Client: The target is a universal stress protein from Moritella, with this sequence: MTINNILCPTDFSDTANKAISYAAEMALKYDATLHLVSVINEIHGFDSFQVLAITPNDIHEHMLKITQEKLDELTTDIKPSIPLHTAVLEGHPSTEITQAAVNFDCDMIVIASHGRTGLEHILIGSVAESVTRQSHCPVLIVK

My starting minibinder has 65 residues: LTIKELLEFMARAGGDEDKLEAVKNILDNIIAILVIPFPDDGSYTYIHFYIDENGEERTLEITVQ

The two are predicted to dock like this:
Amino acid sequence: MTINNILCPTDFSDTANKAISYAAEMALKYDATLHLVSVINEIHGFDSFQVLAITPNDIHEHMLKITQEKLDELTTDIKPSIPLHTAVLEGHPSTEITQAAVNFDCDMIVIASHGRTGLEHILIGSVAESVTRQSHCPVLIVK
Amino acid sequence: LTIKELLEFMARAGGDEDKLEAVKNILDNIIAILVIPFPDDGSYTYIHFYIDENGEERTLEITVQ
């Protein structure tokens, strides 16, 4: 089995940081490229933003910039060791993650078992479970 | 696949109280799960990585249709 590209989504949680550590170690071991992605949701509530003289596009661009800055900060310690790419995606997390795996020609997805609001008594959170059902490639779920 | 479905599968396969307890100990100590899809027959292989009672890293492999 040849691993050339590994996808690791993050929501910047502690559990996601464990997944990044696993993904980075695997990328180093297999001489693979790490693709670190974050998915943001669409902004709703346009009428409220008009009262504040702020457009949905202004909020959207700000969120993209902040999210990319967070990704860049995470990569500072990893980047010297392995080939690394970052991307900010927009949409439903499981759909965008599985599509990104196809778009980046990934051979593996490494994902945290739970997101920011995960319940410890559930072994696999809803995003991770949905990704395993949709993924074309193996999925490593990190607890 | 949910943790309840996995536990129920293991319990039915074993039918033994000692085997059921062993499965519960594995589930409580899982550190990672590798899920491998086989699209041709619609099956999935789950490789559970866990720490045993001696602190050693072990695996448990289960295939589900």

Where does it sit?

Consultant: Its first strand pairs with the target's last, making backbone hydrogen bonds to V139, I141 and K143, beside a target loop carrying L123 and I124. Residues numbered above 65 are always the target's; the rest are the binder's unless stated otherwise. None of these binders has been made or tested, so all structures and binding effects are predictions.

Client: Does K4L+N29D+V35I bring stronger predicted binding than the start, our first reference?

Consultant: No, it weakens sharply, and no reliable binding mode emerges. In the reference, V35 rests against T132 and bonds to V139's backbone, while K4 and N29 make no lasting contact. Isoleucine may crowd the strand pairing, but the three edits can't be separated.

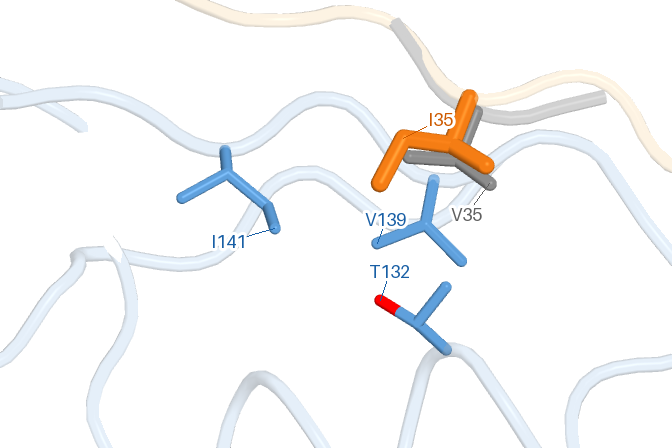
V35I beside target T132, V139 and I141, with the old side chain gray, the new one orange and target residues blue. These views use one predicted model apiece and draw its polar contacts as dashes; the text counts only contacts that most of the models share.

Client: Is L1M+I3K+G15V expected to bind worse?

Consultant: No, far better, and it becomes the reference. L1 only grazes E129 and R133, whereas M1 lies against I124 and E129 and forms backbone hydrogen bonds with L123 and I124. Positions 3 and 30 ease off L123 as L6 settles onto it; position 15 stays clear of the target. Fastening the binder's N-terminus to this loop plausibly explains the gain, though no single edit can take the credit.

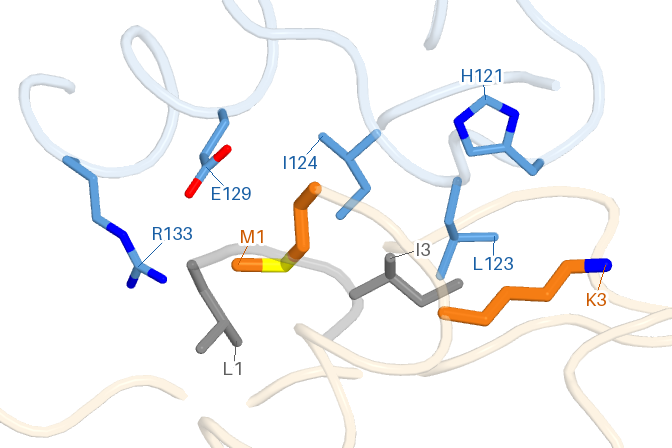
L1M and I3K near target H121, L123, I124 and E129, with the old binder laid onto the new pose.

Client: What's your verdict on K3S+I31Y+Y46Q: help, hindrance or neither?

Consultant: A major hindrance, as modelled. S3 gains a backbone bond to H121 and contact with L123, Y31 keeps the bond to K143, and I30 leans on K143. Position 46 still has no steady contact. But M1 loses both backbone bonds and its packing against I124, which may outweigh those gains.

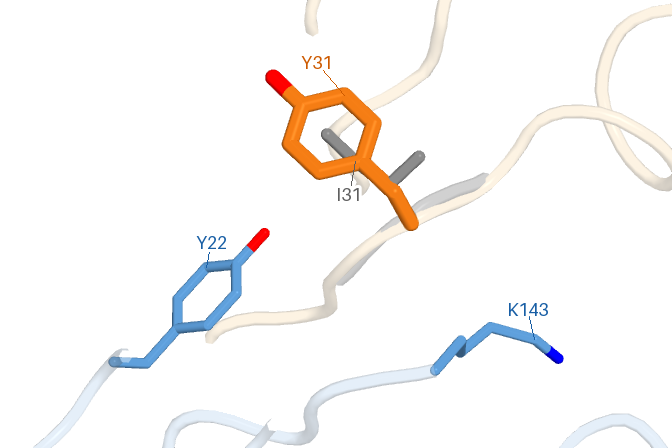
I31Y beside target Y22 and K143.

Client: Choose one label for K3H+A32L+P37V: beneficial, detrimental or neutral.

Consultant: Strongly detrimental in the prediction, with no dependable placement. K3 and A32 only skim the target in the reference, while P37 sits against C137 and P138. Losing proline's rigid ring or adding bulk at 32 could disturb the paired strand.

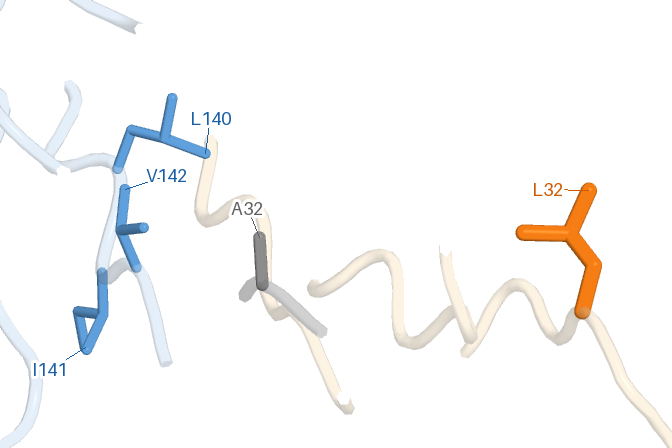
A32L near target L140, I141 and V142, overlaid on the reference pose.

Client: What does F9D+I36W+P37I do to predicted affinity?

Consultant: Reduces it greatly, leaving the complex uncertain. I36 and P37 normally cover P138, and larger replacements may not fit there. F9 has no steady target contact, but a charge in its place might unsettle the binder's fold.

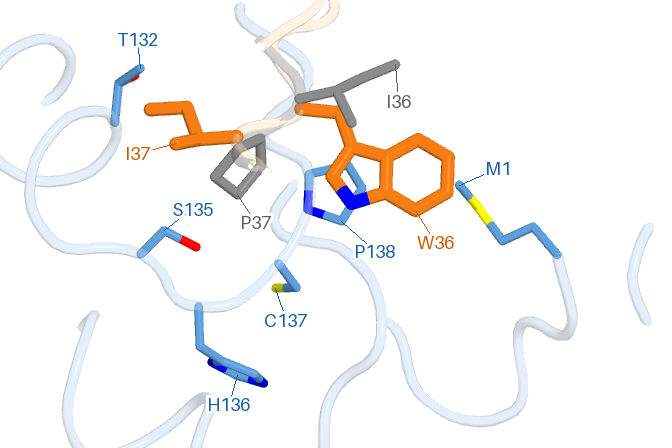
I36W and P37I near target S135, H136, C137 and P138.

Client: Does I31Q alone strengthen predicted binding?

Consultant: No, it weakens severely, and the binder finds no convincing position. I31 bonds to K143 through its backbone, which glutamine could also do, so that contact doesn't explain the loss. Isoleucine's preference for strand geometry may matter.

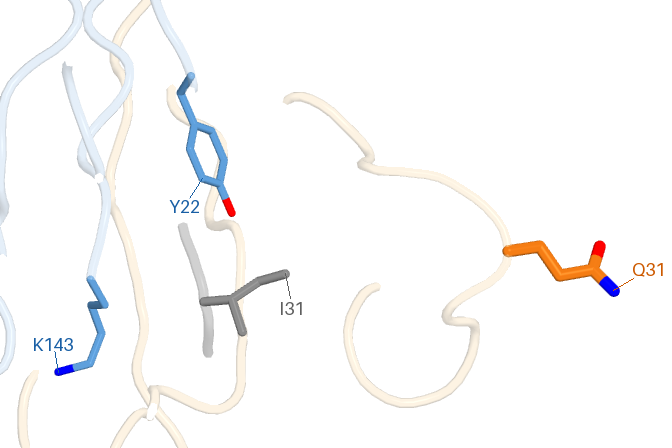
I31Q near target Y22 and K143, overlaid on the reference pose.

Client: Is I33Q expected to bind worse?

Consultant: Yes, much worse, with no trustworthy pose. I33 bonds to I141's backbone and nestles against L123 and I124. A polar amide is probably a poor partner for these greasy side chains, since it would give up water without gaining hydrogen bonds.

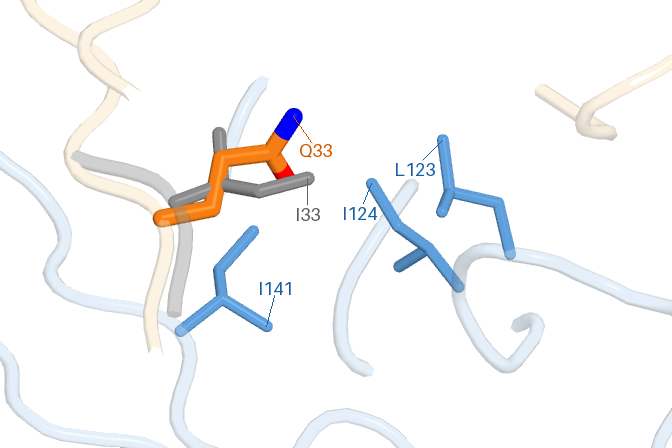
I33Q beside target L123, I124 and I141.

Client: Would M1L+I31E+V35I help, hinder or neither?

Consultant: It's predicted to hinder badly, and the docking becomes unclear. All three original residues make backbone bonds to the target, M1 at the loop and the others along the strand. Both earlier designs with V35I or a lone polar edit at 31 also suffer, so either change is a suspect.

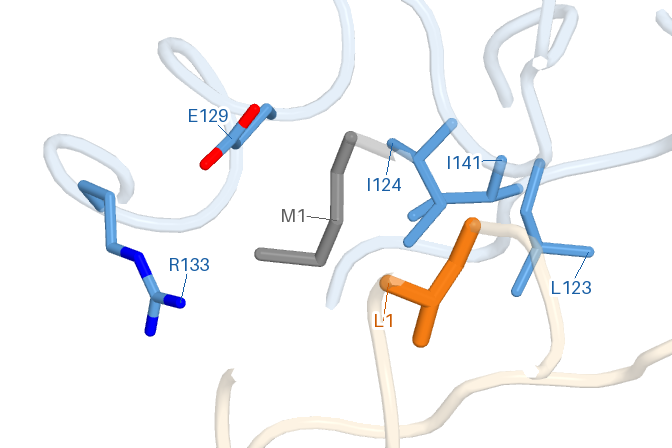
M1L near target L123, I124 and E129, overlaid on the reference pose.

Client: Which label fits I31P+I33E+L34Y: beneficial, detrimental or neutral?

Consultant: Heavily detrimental, as computed, with no settled complex. Proline lacks the backbone NH used in strand pairing, glutamate brings charge toward L123 and I124, and tyrosine enlarges the side chain meeting L140. Any of these could be responsible.

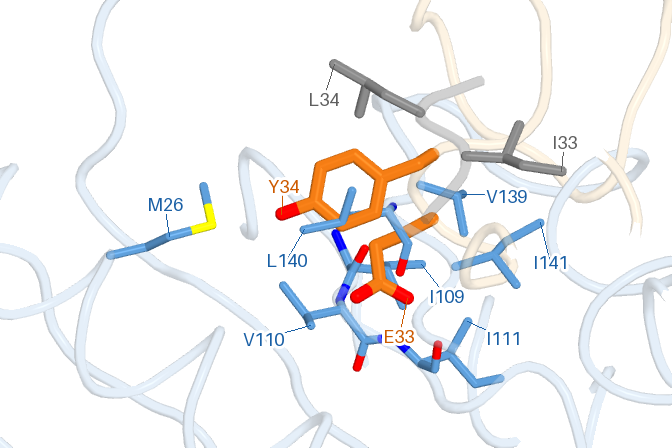
I33E and L34Y near target V139, L140 and I141, overlaid on the reference pose.

Client: What does Y46N do to modelled affinity?

Consultant: Reduces it substantially. Neither residue at this second-strand position holds the target, yet I33 loses contact with L123. The tyrosine may support the binding strand from within the binder.

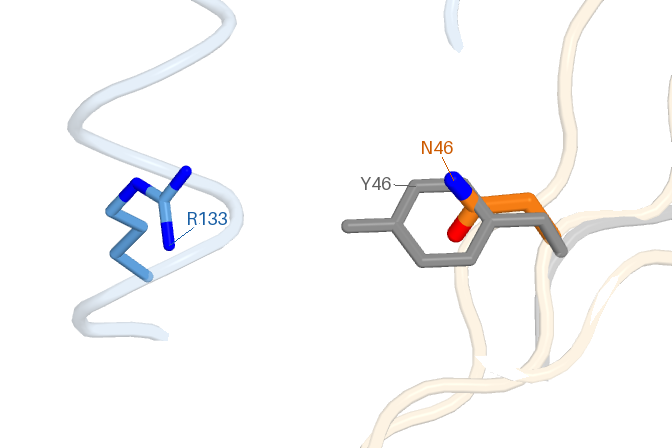
Y46N with target R133.

Client: Does V35L give stronger predicted binding than the reference?

Consultant: No, far weaker. The binder shifts, and L35 keeps neither valine's contact with T132 nor its backbone bond to V139. This spot seems to need a compact side chain, which would also fit the results for designs containing V35I.

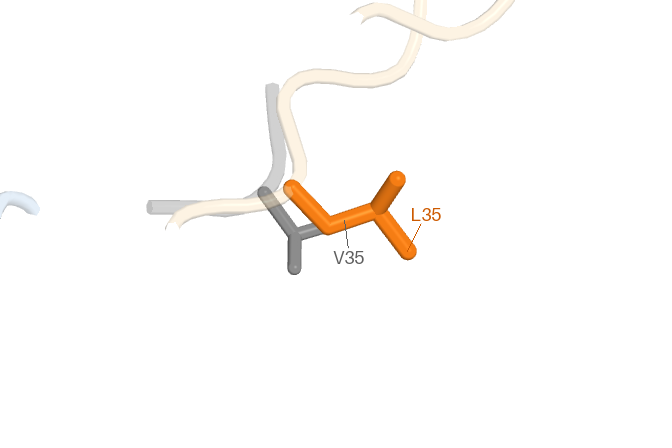
V35L with the old binder laid onto the new pose and no target residue close enough to draw.

Client: Is L27E expected to bind worse?

Consultant: No, about equally, so the reference stays. L27, in the second helix, only brushes L123, and glutamate loses even that. Such a marginal contact apparently contributes little.

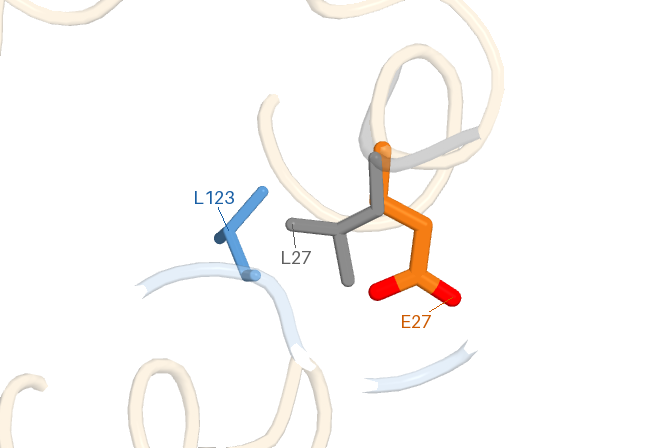
L27E with target L123.

Client: Your verdict on K3L+I31V+L34F: help, hindrance or neither?

Consultant: A large predicted hindrance, without a credible bound arrangement. K3's contacts are faint, and valine resembles isoleucine at 31. I suspect phenylalanine's rigid ring fits L140 less well than L34 does, but that edit isn't isolated.

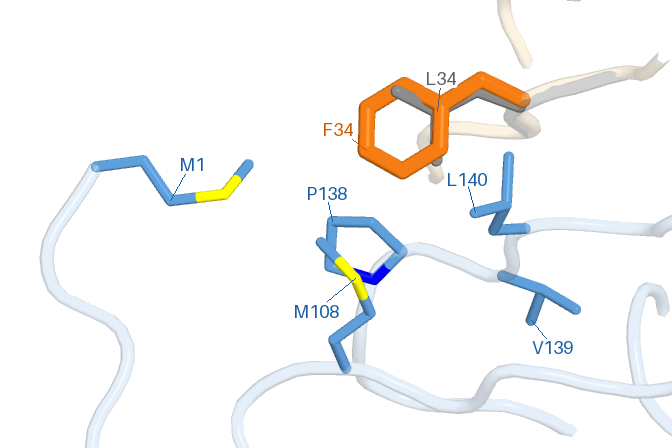
L34F near target M108, P138, V139 and L140.

Client: Is L34K beneficial, detrimental or neutral?

Consultant: Very detrimental in the model, which can't place the binder reliably. L34 meets L140 in a leucine-to-leucine contact. Lysine puts a charge at that nonpolar patch, where burying it is likely costly.

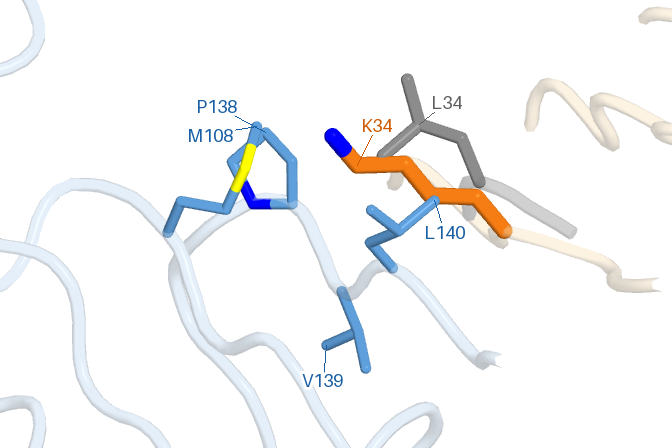
L34K near target M108 and L140, overlaid on the reference pose.

Client: What does F9V+I30M+F49G do to computed affinity?

Consultant: Reduces it steeply, and no clear pose remains. In the reference, I30 grazes L123 and K143, F49 grazes L140, and F9 has no stable contact. With so little interface involved, removing two aromatic rings may instead hollow out the binder's core.

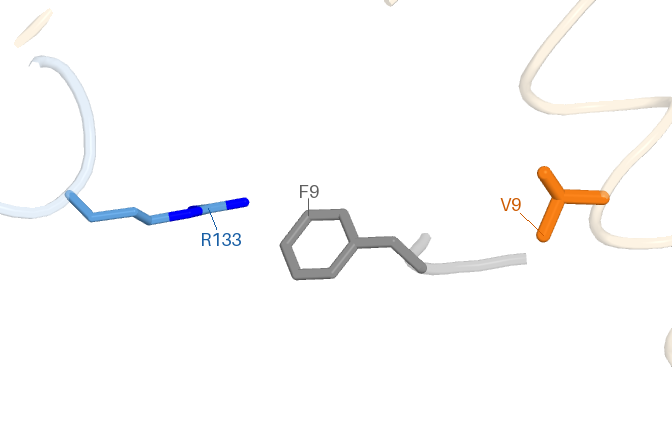
F9V with target R133, overlaid on the reference pose.

Client: Does T2D+G14N+R58Q bring stronger predicted binding?

Consultant: No, it weakens. D2 rests on H121 as T2 does, positions 14 and 58 stay off the target, and I30 regains contact with L123. The contacts don't account for this decline.

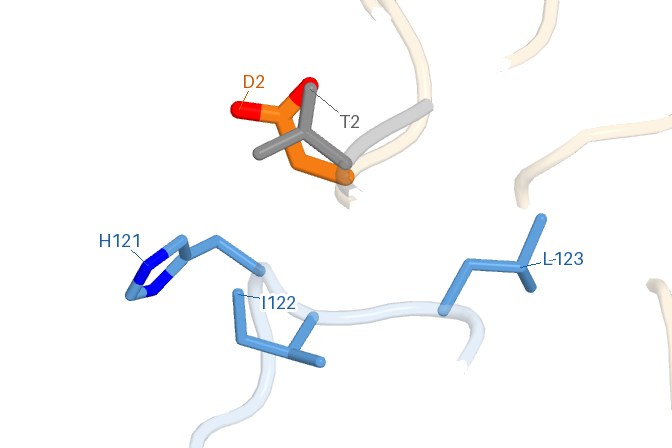
T2D beside target H121, I122 and L123.

Client: Is V23L expected to bind worse?

Consultant: No, better, and it's carried into the new reference. Neither valine nor leucine at this second-helix position engages the target, so the benefit looks indirect. The larger side chain might fill out the binder's interior and steady its binding face.

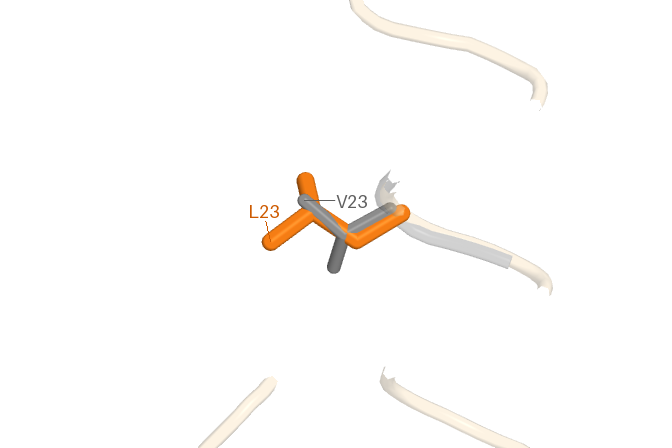
V23L, with no target residue close enough to draw.

Client: Is M1L+K3I+I31Q a help, a hindrance or neither?

Consultant: A hindrance, by prediction. L1 keeps methionine's contacts, Q31 keeps the K143 bond, and I3 trades lysine's packing against L123 for a backbone bond to H121. So the loop bonds don't require methionine, and Q31 doesn't always abolish the pose. The cause of the decline is unclear.

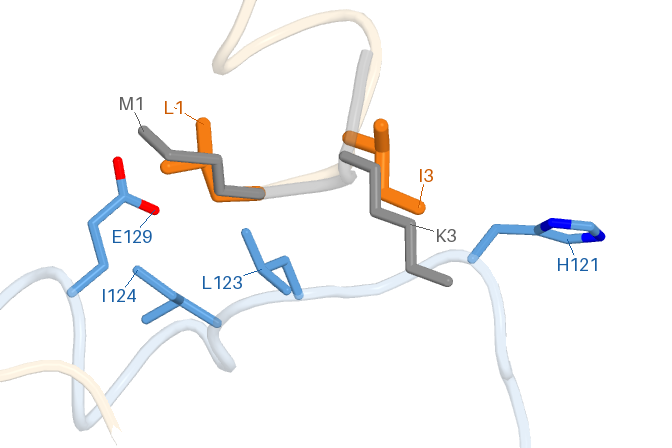
M1L and K3I beside target H121, L123, I124 and E129.

Client: Choose a label for M1I+I31A+A32V: beneficial, detrimental or neutral.

Consultant: Strongly detrimental, as predicted, with the binder's position unresolved. Branched isoleucine may fit I124 and E129 less well than flexible methionine. Alanine favors strands less than I31, and valine adds bulk where A32 skims the target strand. Their effects can't be disentangled.

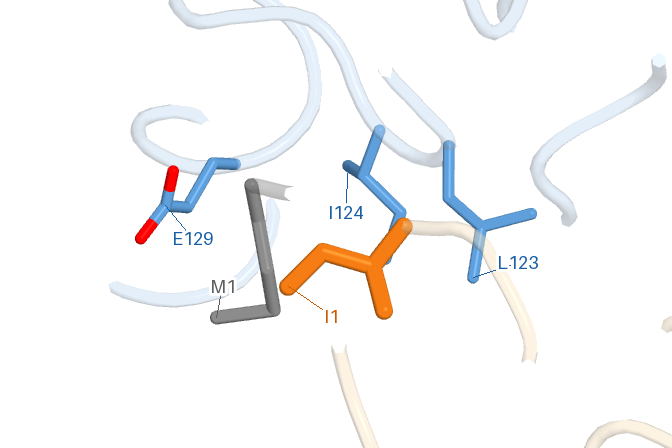
M1I near target L123, I124 and E129, overlaid on the reference pose.

Client: Which design comes out best overall?

Consultant: The one carrying L1M+I3K+G15V+V23L, with a confidently modelled interface and far better predicted binding than the start: MTKKELLEFMARAGVDEDKLEALKNILDNIIAILVIPFPDDGSYTYIHFYIDENGEERTLEITVQ

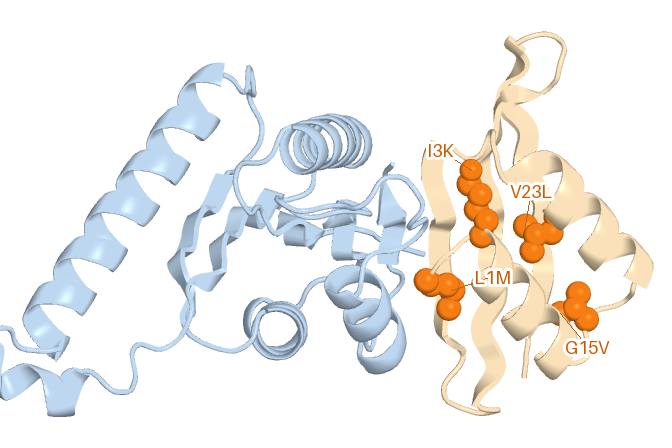
The final complex, with the target pale blue, the binder pale orange and side chains that differ from the start as orange spheres.

Client: So what does this target want from a binder?

Consultant: The predictions favor a hydrophobic strand whose positions 31, 33 and 35 bond to the backbones of K143, I141 and V139. Single edits support isoleucine at 31, isoleucine at 33 against I124, leucine at 34 against L140, and compact valine at 35 against T132. Further along, I36 and P37 cover P138, and Y44 hydrogen-bonds to R133's backbone.

They also favor a second grip on the target loop, with M1 bonding to L123 and I124 while K3 and L6 lie against L123, though that evidence comes from combined edits. Away from the interface, L23 and Y46 are preferred, perhaps for supporting the fold.

The predictions argue against polar or charged replacements at 31, 33 and 34, extra bulk at 35, and assuming that a residue is free to change because it doesn't touch the target.